Nanobody designs against a Sel1 repeat family protein

The target is a Sel1 repeat family protein from Luteibacter anthropi, possibly a single domain of it.

Target sequence: MKFIFFAIVGAMIPWAAQALPDASNRSDAYPKAFSFNGIPAPDTLFHQQIPLLKKQASTGTADASAKAASLYEGLRKCRDLREQSSGGKADAYCKGVTQADLDSAFSWLTTAAEGGLPEATYVYATSAMDEEKRLLGTRASTSIKYEVVGKSRNYLETLAQSCNVDALRTLYDQRLKGGSLYEKDAAKAYAFQTELATLKPALIAKPERDSLASQLTPEQTSAAEAEAATYLSSRCR

Starting nanobody, numbered sequentially along the chain: QVQLVESGGGLVQAEGSLRLSCLVSGDLFSIGILGWYRQAPGKQREFVARIYPLGDTNYADSVRGRFTISKDNSKKTLYLQMGSLQPEDTAVYYCRLHLFRDYWGQGTQVTVSS

Backbone model:
């Protein structure tokens, strides 16, 4: 058994000064790492499914969270289709969907996320600030915005603690560019990028990695790589 | 800020009826998930009934068929019509609004005498 790109000596894996494992096998070394498949929106006849989905999502049963998530995704898809067709009419997908239906969408996302469906917590974390802005506009209090940010951060951080790749990508993007949930921080971005490059090498091209590294000192890149290695060994294995 | 104020609690005989009201201040009434919960002495707070923004409802099995949740968006008021009351329904009843976070009222006492 060999490990590790370790003709290069460092803190990464001290006893493994041998060659690193093949990059194609890095996901096998981290069996807890996972990605979401996307919550499917209802594809056709969504307008006919809405009464049943509402009933199923409101039951409080184990299945209710999945039904609430599907209902939210259908309503979000309908909203997006109407916005893309601003001079046109709603297509067959949105037939009979009212503005009141669209305004109710966030209550279904909230139901799904709080029902403990992990992918719904991710969708909450990436959508809730936009949903709050859409529903309340300038009427949202600072207290409400703070609660939404706090809850969204908690969902992302919990998913990252479970080695979820989608949460890591979102954390990386927010630290790289700044976002609604986190301020820009190139050193933290580099740590997340290192984690992503290790878990899914195809996601991070060498020029992208080199560009971010050029913004940092050698001490900063070393510290971020050590942080990433600690995270990967403790959370993803 | 959102505030919830319950009213309509009191003492009632078994098989009687009572209507609880919850007045909600703020902007979340029409888009939030509204509900009633209750806590009997020495017990944990339990779910009674829930109403979604557009009227879909759900009830605890112990009250299904006897209690009706409803709301009036123009008055920002949530209701619980309680019929066929039994001594086991004795509790403090709480109004809840949930969307971005939980908001709770202070509760109203319902006592059902045998």
């Amino acid at each position: 058994m060999k490990f590790i790109f370790f003709a290069i000596v460092g803190a990464m894996i001290p006893w493994a000064a041998q060659a690193l494992p093949d990059a194609s096998n890095r996901s096998d070394a981290y069996p807890k790492a996972f990605s979401f498949n996307g919550i499917p929106a209802p594809d056709t006849l969504f307008h006919q499914q809405i009464p049943l989905l509402k009933k199923q999502a409101s039951t409080g049963t184990a299945d209710a969270s999945a039904k609430a998530a599907s209902l939210y995704e259908g309503l979000r898809k309908c909203r997006d289709l109407r916005e893309q067709s601003s001079g046109g009419k709603a297509d067959a997908y949105c037939k009979g969907v009212t503005q009141a239906d669209l305004d109710s969408a966030f209550s279904w996302l909230t139901t799904a996320a709080e029902g403990g469906l992990p992918e719904a917590t991710y969708v909450y974390a990436t959508s809730a600030m936009d949903e709050e802005k859409r529903l309340l506009g300038t009427r949202a209090s600072t207290s409400i915005k703070y609660e939404v940010v706090g809850k969204s951060r908690n969902y992302l951080e919990t998913l990252a603690q479970s080695c979820n790749v989608d949460a890591l990508r979102t954390l990386y993007d927010q630290r790289l560019k700044g976002g609604s949930l986190y301020e820009k921080d190139a050193a933290k971005a580099y740590a997340f990028q290192t984690e992503l490059a290790t878990l899914k090498p195809a996601l991070i091209a060498k020029p992208e990695r080199d560009s971010l590294a050029s913004q940092l000192t050698p001490e900063q890149t070393s510290a971020a790589e050590a942080e990433a290695a600690t995270y990967l060994s403790s959370r993803c294995r | 800020q959102v505030q919830l104020v319950e009213s309509g609690g009191g003492l009632v005989q078994a098989e009687g009826s009572l209507r609880l009201s919850c007045l909600v201040s703020g902007d979340l009434f029409s888009i939030g998930i509204l509900g009633w919960y209750r806590q009997a002495p020495g017990k944990q707070r339990e779910f009674v009934a829930r109403i979604y923004p557009l009227g879909d409802t759900n009830y605890a099995d112990s009250v299904r068929g006897r209690f009706t949740i409803s709301k009036d968006n123009s008055k920002k008021t949530l209701y619980l019509q309680m019929g066929s009351l039994q001594p086991e329904d004795t509790a403090v009843y709480y109004c809840r609004l949930h969307l971005f976070r939980d908001y709770w009222g202070q509760g109203t006492q319902v006592t059902v005498s045998s």

All structures and binding outcomes here are computed predictions, and none is a measurement.

The first design is D56->G + N58->H, both in CDR2. In the starting nanobody, which serves as the parent, D56 lies against target K54, while N58 touches target S58 and T59 and hydrogen bonds to the T59 backbone. The pair is expected to reduce affinity. H58 keeps that bond and reaches target G60, but G56 only grazes target S58, and binder L54 now meets the lysine. Losing an acidic side chain beside that positive charge may be the cost.

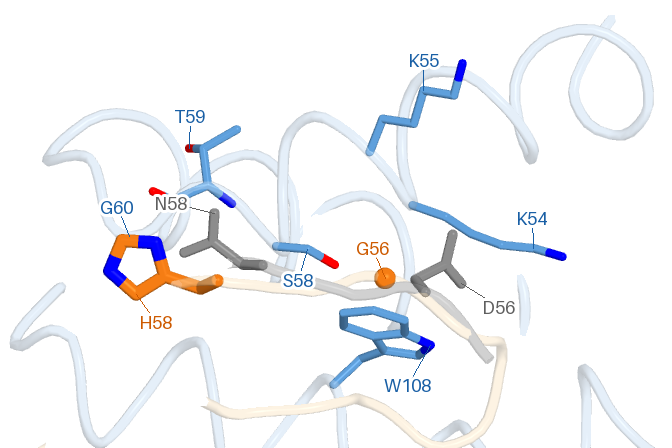
D56->G + N58->H near target K54, S58, T59 and G60, with old side chains in gray, new ones in orange and target residues in blue. In every panel, a dashed line is a polar contact in that particular model; the text counts only contacts that most of the models share.

Next comes R50->H + D56->M, also in CDR2. R50 has no lasting contact with the target, and D56 sits by target K54. Affinity is expected to fall sharply. The model cannot place this nanobody reliably, so there are no contacts to interpret, although methionine again removes the charge next to the lysine.

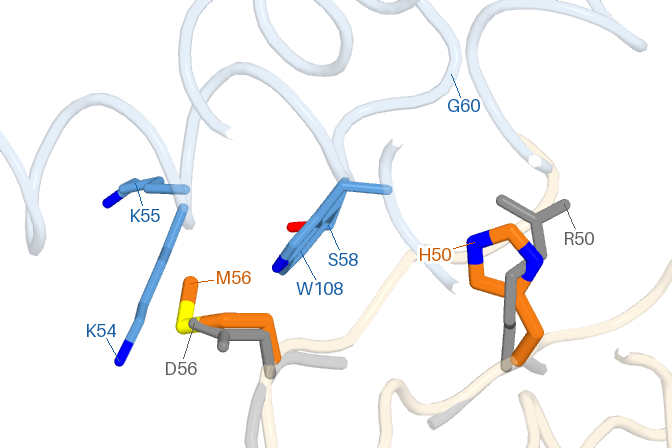
R50->H + D56->M, shown with target K54, K55, S58 and W108.

In CDR3, L99->G + R101->K alters a leucine resting on target F106 and S107 and an arginine lying against target E147. A large loss of affinity is expected, and no dependable complex emerges. Lysine preserves the charge whereas glycine removes a whole hydrophobic side chain, making position 99 the likelier cause.

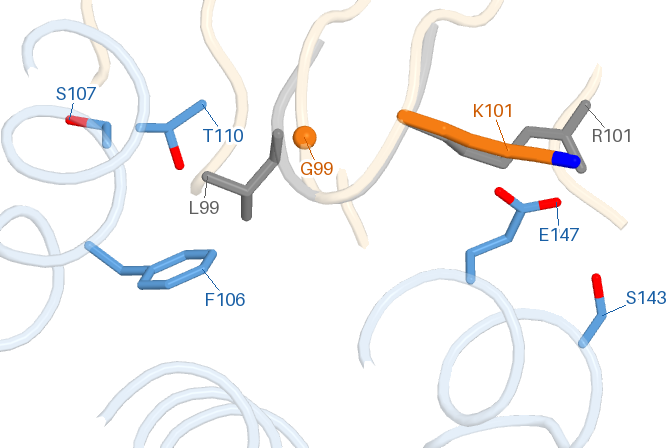
L99->G + R101->K laid onto the parent's pose, near target F106, S107 and E147.

N58->D + L99->A changes the asparagine bonded to the target T59 backbone and the leucine on target F106 and S107. This is expected to reduce affinity greatly, leaving the binding position uncertain. Alanine may be too short to cover the phenylalanine ring, though the new charge at 58 could also contribute.

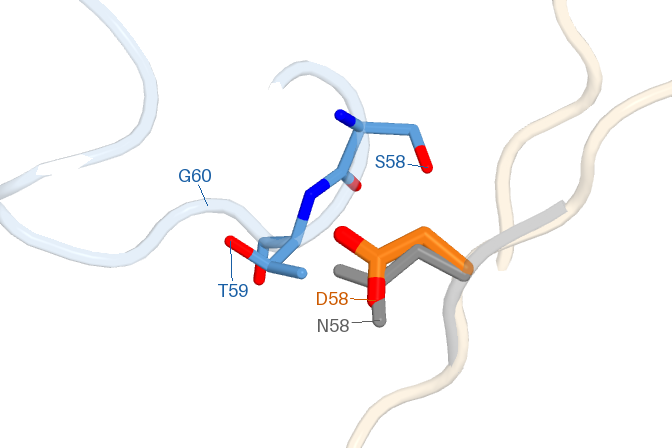
N58->D laid onto the parent's pose, beside target S58, T59 and G60.

R101->G removes the CDR3 side chain that touches target E147. The change is expected to enhance affinity, and this design becomes the parent. G101 hardly reaches E147, but contacts shift elsewhere: binder L28 meets target I144, binder I33 replaces H98 against target T110, and binder Y52 hydrogen bonds to target T111. The arginine formed no salt bridge despite its acidic neighbor, and a small, flexible residue may let the loops settle better.

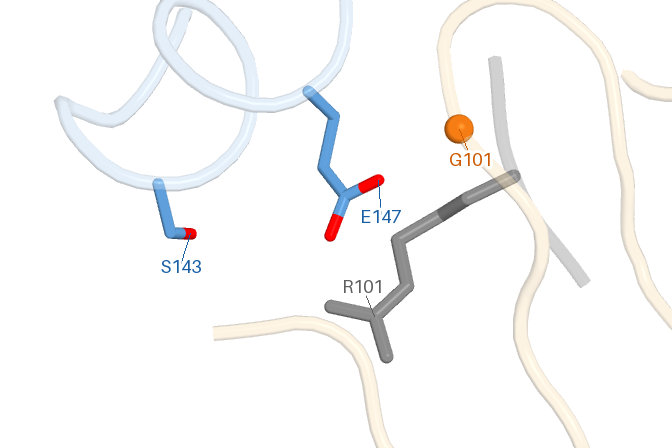
R101->G beside target S143 and E147.

F100->L changes a CDR3 residue surrounded by target F106, E131, E132, L135, L136, I144 and V148. Expected affinity drops steeply, with no trustworthy placement of the nanobody. In this parent, the smaller leucine may fill the largely hydrophobic pocket too poorly to hold the loop.

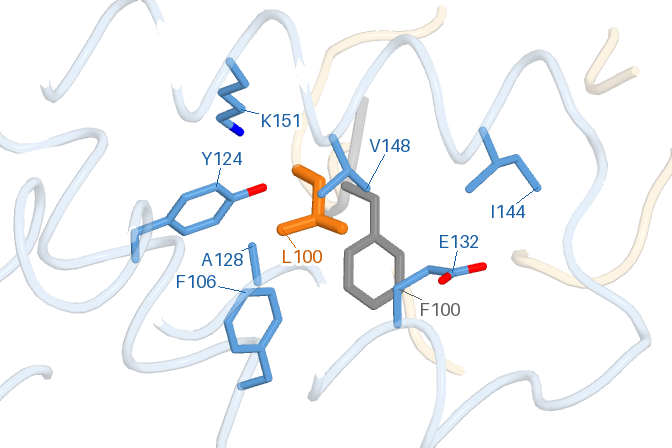
F100->L laid onto the parent's pose, among target F106, E132, I144 and V148.

L99->P + F100->E replaces the same pocket residue along with L99, which touches target F106 and S107 and hydrogen bonds through its backbone to target Y124. The design is expected to reduce affinity severely, and its docking is unresolved. Proline lacks a backbone NH and constrains the loop, while glutamate would bring a negative charge into a greasy site bordered by target glutamates. Either could be enough.

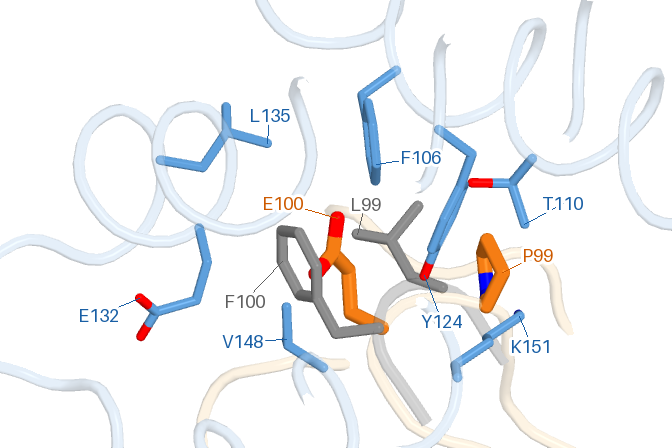
L99->P + F100->E laid onto the parent's pose, near target F106, Y124, E132 and V148.

D56->E + H98->N spans CDR2 and CDR3. In the parent, D56 contacts target K54 and W108, and H98 touches and hydrogen bonds to target E114. Higher affinity is expected, so both changes are carried forward. E56 keeps the same neighbors, and N98 hydrogen bonds to both E114 and target K151. Binder F100 gains a backbone bond with target V148 but leaves I144, binder Y103 reaches target E147, and the L99 bond to Y124 disappears. An amide can donate to an acid and accept from a lysine, which plausibly suits this spot, but neither change is tested alone.

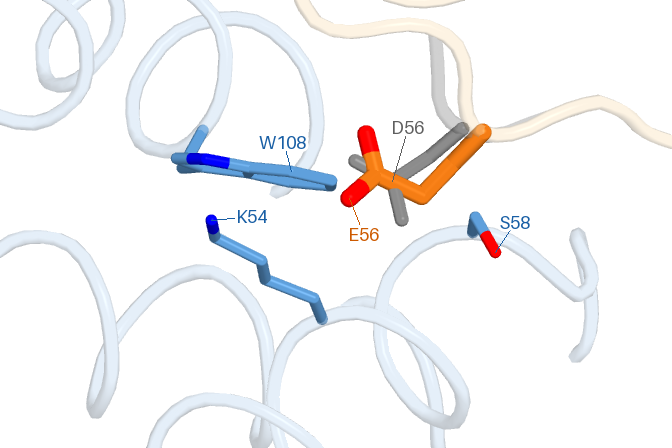
D56->E with target K54, S58 and W108.

N98->G + L99->A trims the asparagine linking target E114 and K151 and the leucine on target F106 and S107. The expected result is a major reduction in affinity. No reliable arrangement is found, perhaps because CDR3 loses adjacent polar and hydrophobic anchors at once.

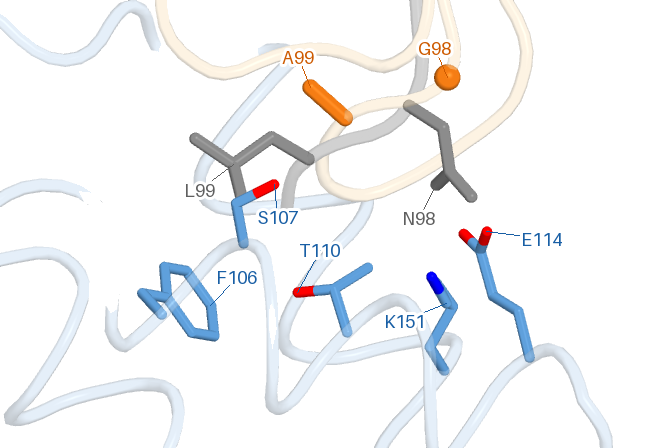
N98->G + L99->A near target F106, S107, E114 and K151.

The next design is I33->L + L99->K. I33, in CDR1, touches target S107 and T110, and L99 shares S107 while also contacting F106. Affinity is expected to be much lower, and the model settles on no clear complex. Lysine would put a charge by an aromatic ring, probably a greater disturbance than exchanging isoleucine for its isomer.

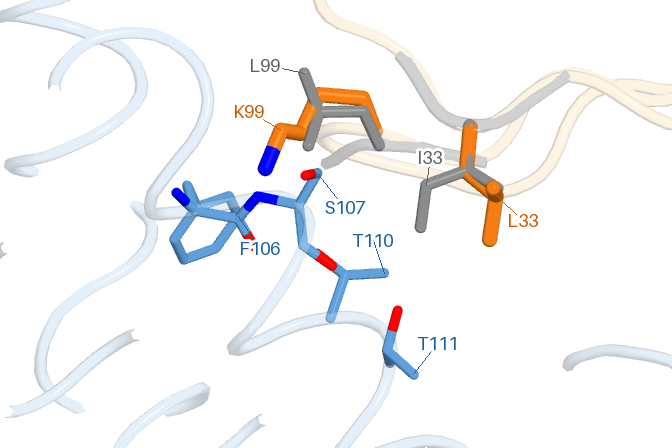
I33->L + L99->K laid onto the parent's pose, near target F106, S107 and T110.

Y52->H + N58->A returns to CDR2. Y52 contacts target S58, W108 and T111, hydrogen bonding to the threonine, and N58 touches target S58 and T59 and bonds to the T59 backbone. Together they are expected to enhance affinity, giving a new parent. H52 stays against W108 and hydrogen bonds to both target S107 and T111, A58 touches only target S58, and binder E56 forms a salt bridge with target K54. The binder's D27 salt bridge to target R139 and its F100 backbone bond to V148 are lost. The smaller residues may let CDR2 fit this polar surface more closely, though their shares cannot be separated.

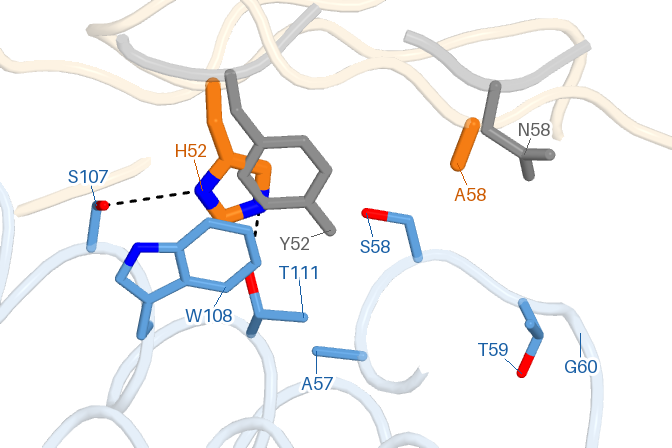
Y52->H + N58->A among target S58, T59, S107, W108 and T111.

A58->S + R96->Q changes the alanine beside target S58 and a CDR3 arginine that forms a salt bridge with target E114 in this parent. A decrease in affinity is expected. The new serine hydrogen bonds to the target S58 backbone, and binder N98 and F100 add contacts, but Q96 makes no sustained contact and binder H52 loses target S107. Those gains probably do not repay the lost charge pair and histidine bond.

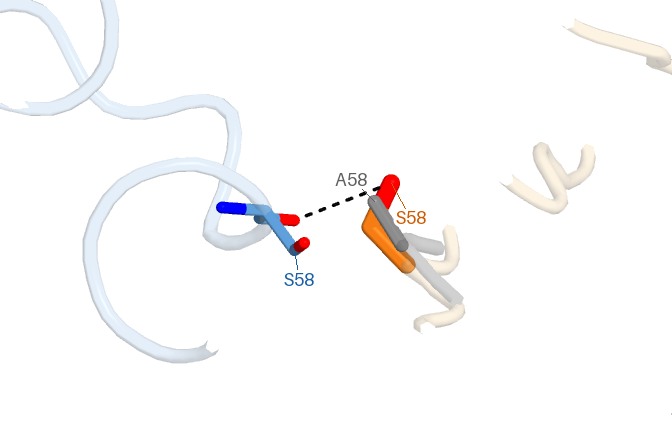
A58->S beside target S58.

F100->L is now tried in the current parent, where the phenylalanine touches target F106, E131, E132, L135 and V148. This time expected affinity is essentially unchanged, and the parent is retained. L100 contacts F106, E132, L136 and V148, binder G101 gains a backbone bond to target Y124, and binder P53 leaves target S104. The intervening changes may support the complex well enough to tolerate a smaller hydrophobic residue, so a substitution's effect can depend on its background.

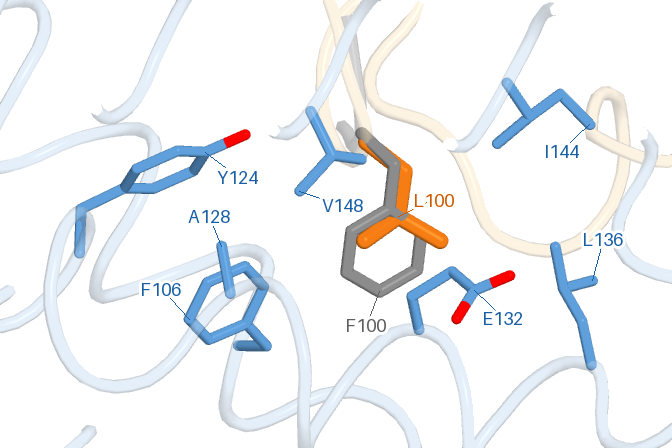
F100->L among target F106, E132, L136 and V148.

L54->Y + L99->V alters the CDR2 leucine on target A100, D101 and S104, and the CDR3 leucine that touches target F106 and S107 and again has its backbone bond to Y124. This combination is expected to reduce affinity substantially. Y54 leaves that patch for target K54, and the binder's E56 salt bridge is lost. V99 keeps F106 and Y124 and adds a backbone bond to target T110, but both it and binder H52 lose their packing against S107. Tyrosine may be too bulky for its site, and valine too short.

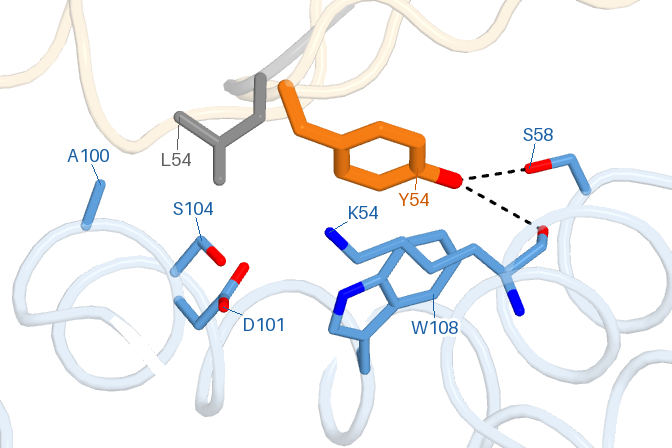
L54->Y near target K54, A100, D101 and S104.

L54->N + N98->L makes the residue on target A100, D101 and S104 polar, and the one bonded to target E114 and K151 nonpolar. Far weaker affinity is expected. N54 stays on its patch and hydrogen bonds to D101, but L98 merely rests against target T110 and E114. Binder R50 gains contacts, while H52 loses its bond to target T111 and Y103 leaves target E147. A leucine unable to bond to the charged pair is a likely liability, though position 54 may share the blame.

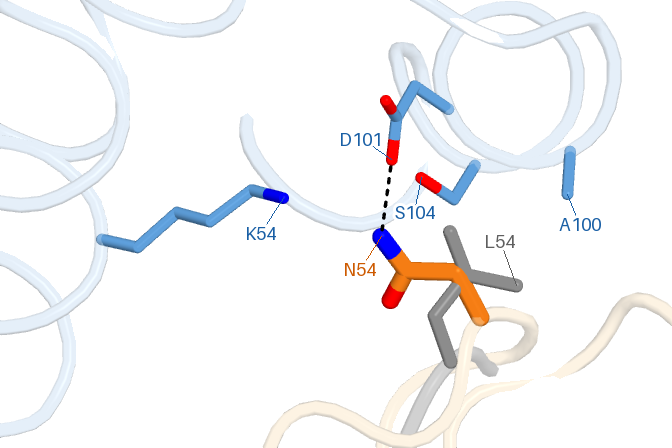
L54->N with target A100, D101 and S104.

N98->Y + F100->N replaces the link to target E114 and K151 and the ring among target F106, L135 and V148. The pair is expected to lower affinity markedly. Y98 touches target T110 and E114 without the asparagine's hydrogen bonds, and binder H52 loses its bond to target S107. N100 remains in the pocket and bonds to target E132 and the V148 backbone. These new bonds seemingly cannot offset the lost polar link and reduced hydrophobic burial.

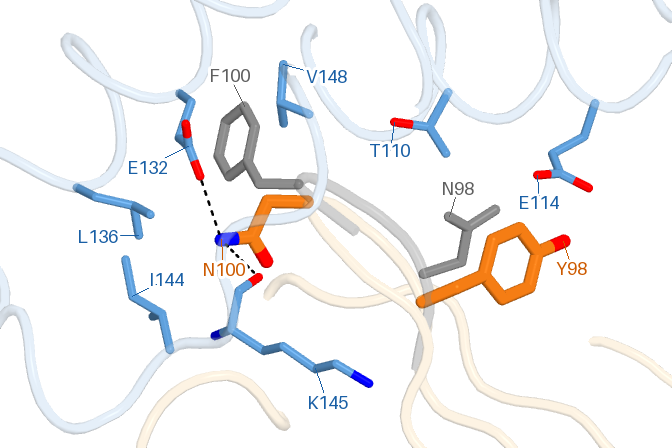
N98->Y + F100->N near target T110, E114, E132 and V148.

L99->R changes only the leucine that touches target F106 and S107 and bonds through its backbone to Y124. On its own, it is expected to reduce affinity drastically. R99 still touches F106 and reaches the target D103 backbone, but loses S107 and Y124, and binder I31 leaves target L135. A compact hydrophobic side chain appears to suit this site better than a long charged one, consistent with the paired changes at 99.

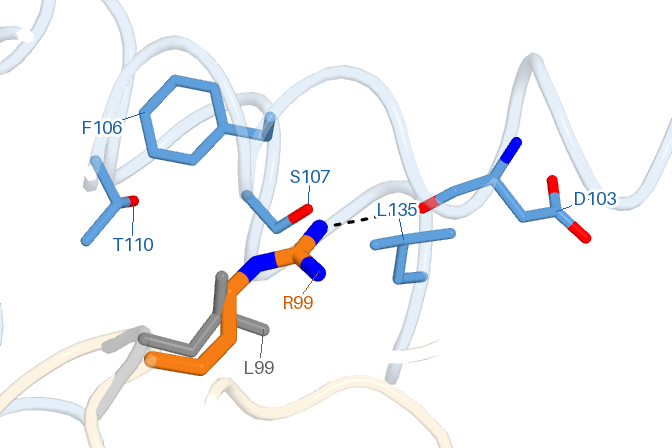
L99->R near target D103, F106, S107 and L135.

The best design overall carries Y52->H + D56->E + N58->A + H98->N + R101->G. Its interface is modelled with confidence, and its expected affinity is far higher than that of the starting nanobody.

Final sequence: QVQLVESGGGLVQAEGSLRLSCLVSGDLFSIGILGWYRQAPGKQREFVARIHPLGETAYADSVRGRFTISKDNSKKTLYLQMGSLQPEDTAVYYCRLNLFGDYWGQGTQVTVSS

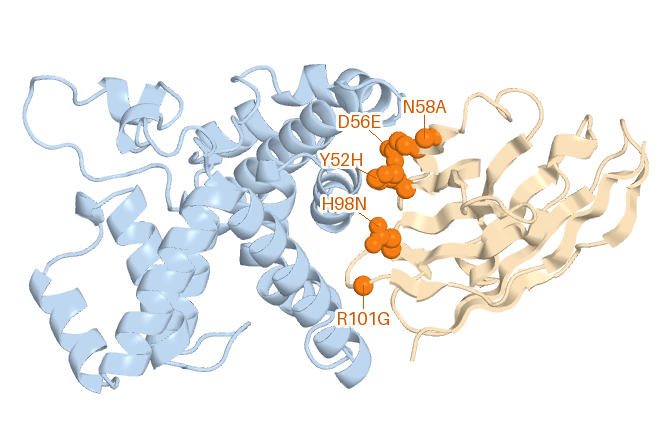
The final complex, with the target in pale blue, the binder in pale orange and side chains that differ from the start as orange spheres.

On this mostly helical target surface, the predictions favor a hydrophobic CDR3 tip flanked by polar contacts. Binder position 99 does best as leucine, against target F106 and S107. Position 100 needs a hydrophobic side chain between target F106 and V148, with phenylalanine more dependable than leucine. Beside them, the favored residues are N98, bonding to target E114 and K151, R96, pairing with E114, and glycine at 101.

In CDR2, the predictions favor histidine at 52 for target S107, W108 and T111, leucine at 54 for target A100, D101 and S104, an acidic residue at 56 for target K54, and alanine at 58. Much of this evidence comes from paired changes. CDR1 adds hydrophobic contacts through L28, I31 and I33, whose individual importance is not established.

The predictions argue against shortening or charging position 99, making 100 polar, giving up the hydrogen bonds at 98, or removing the charges at 56 and 96. Several designs gain a hydrogen bond yet lose expected affinity, so a new bond is a poor reason to give up an existing anchor.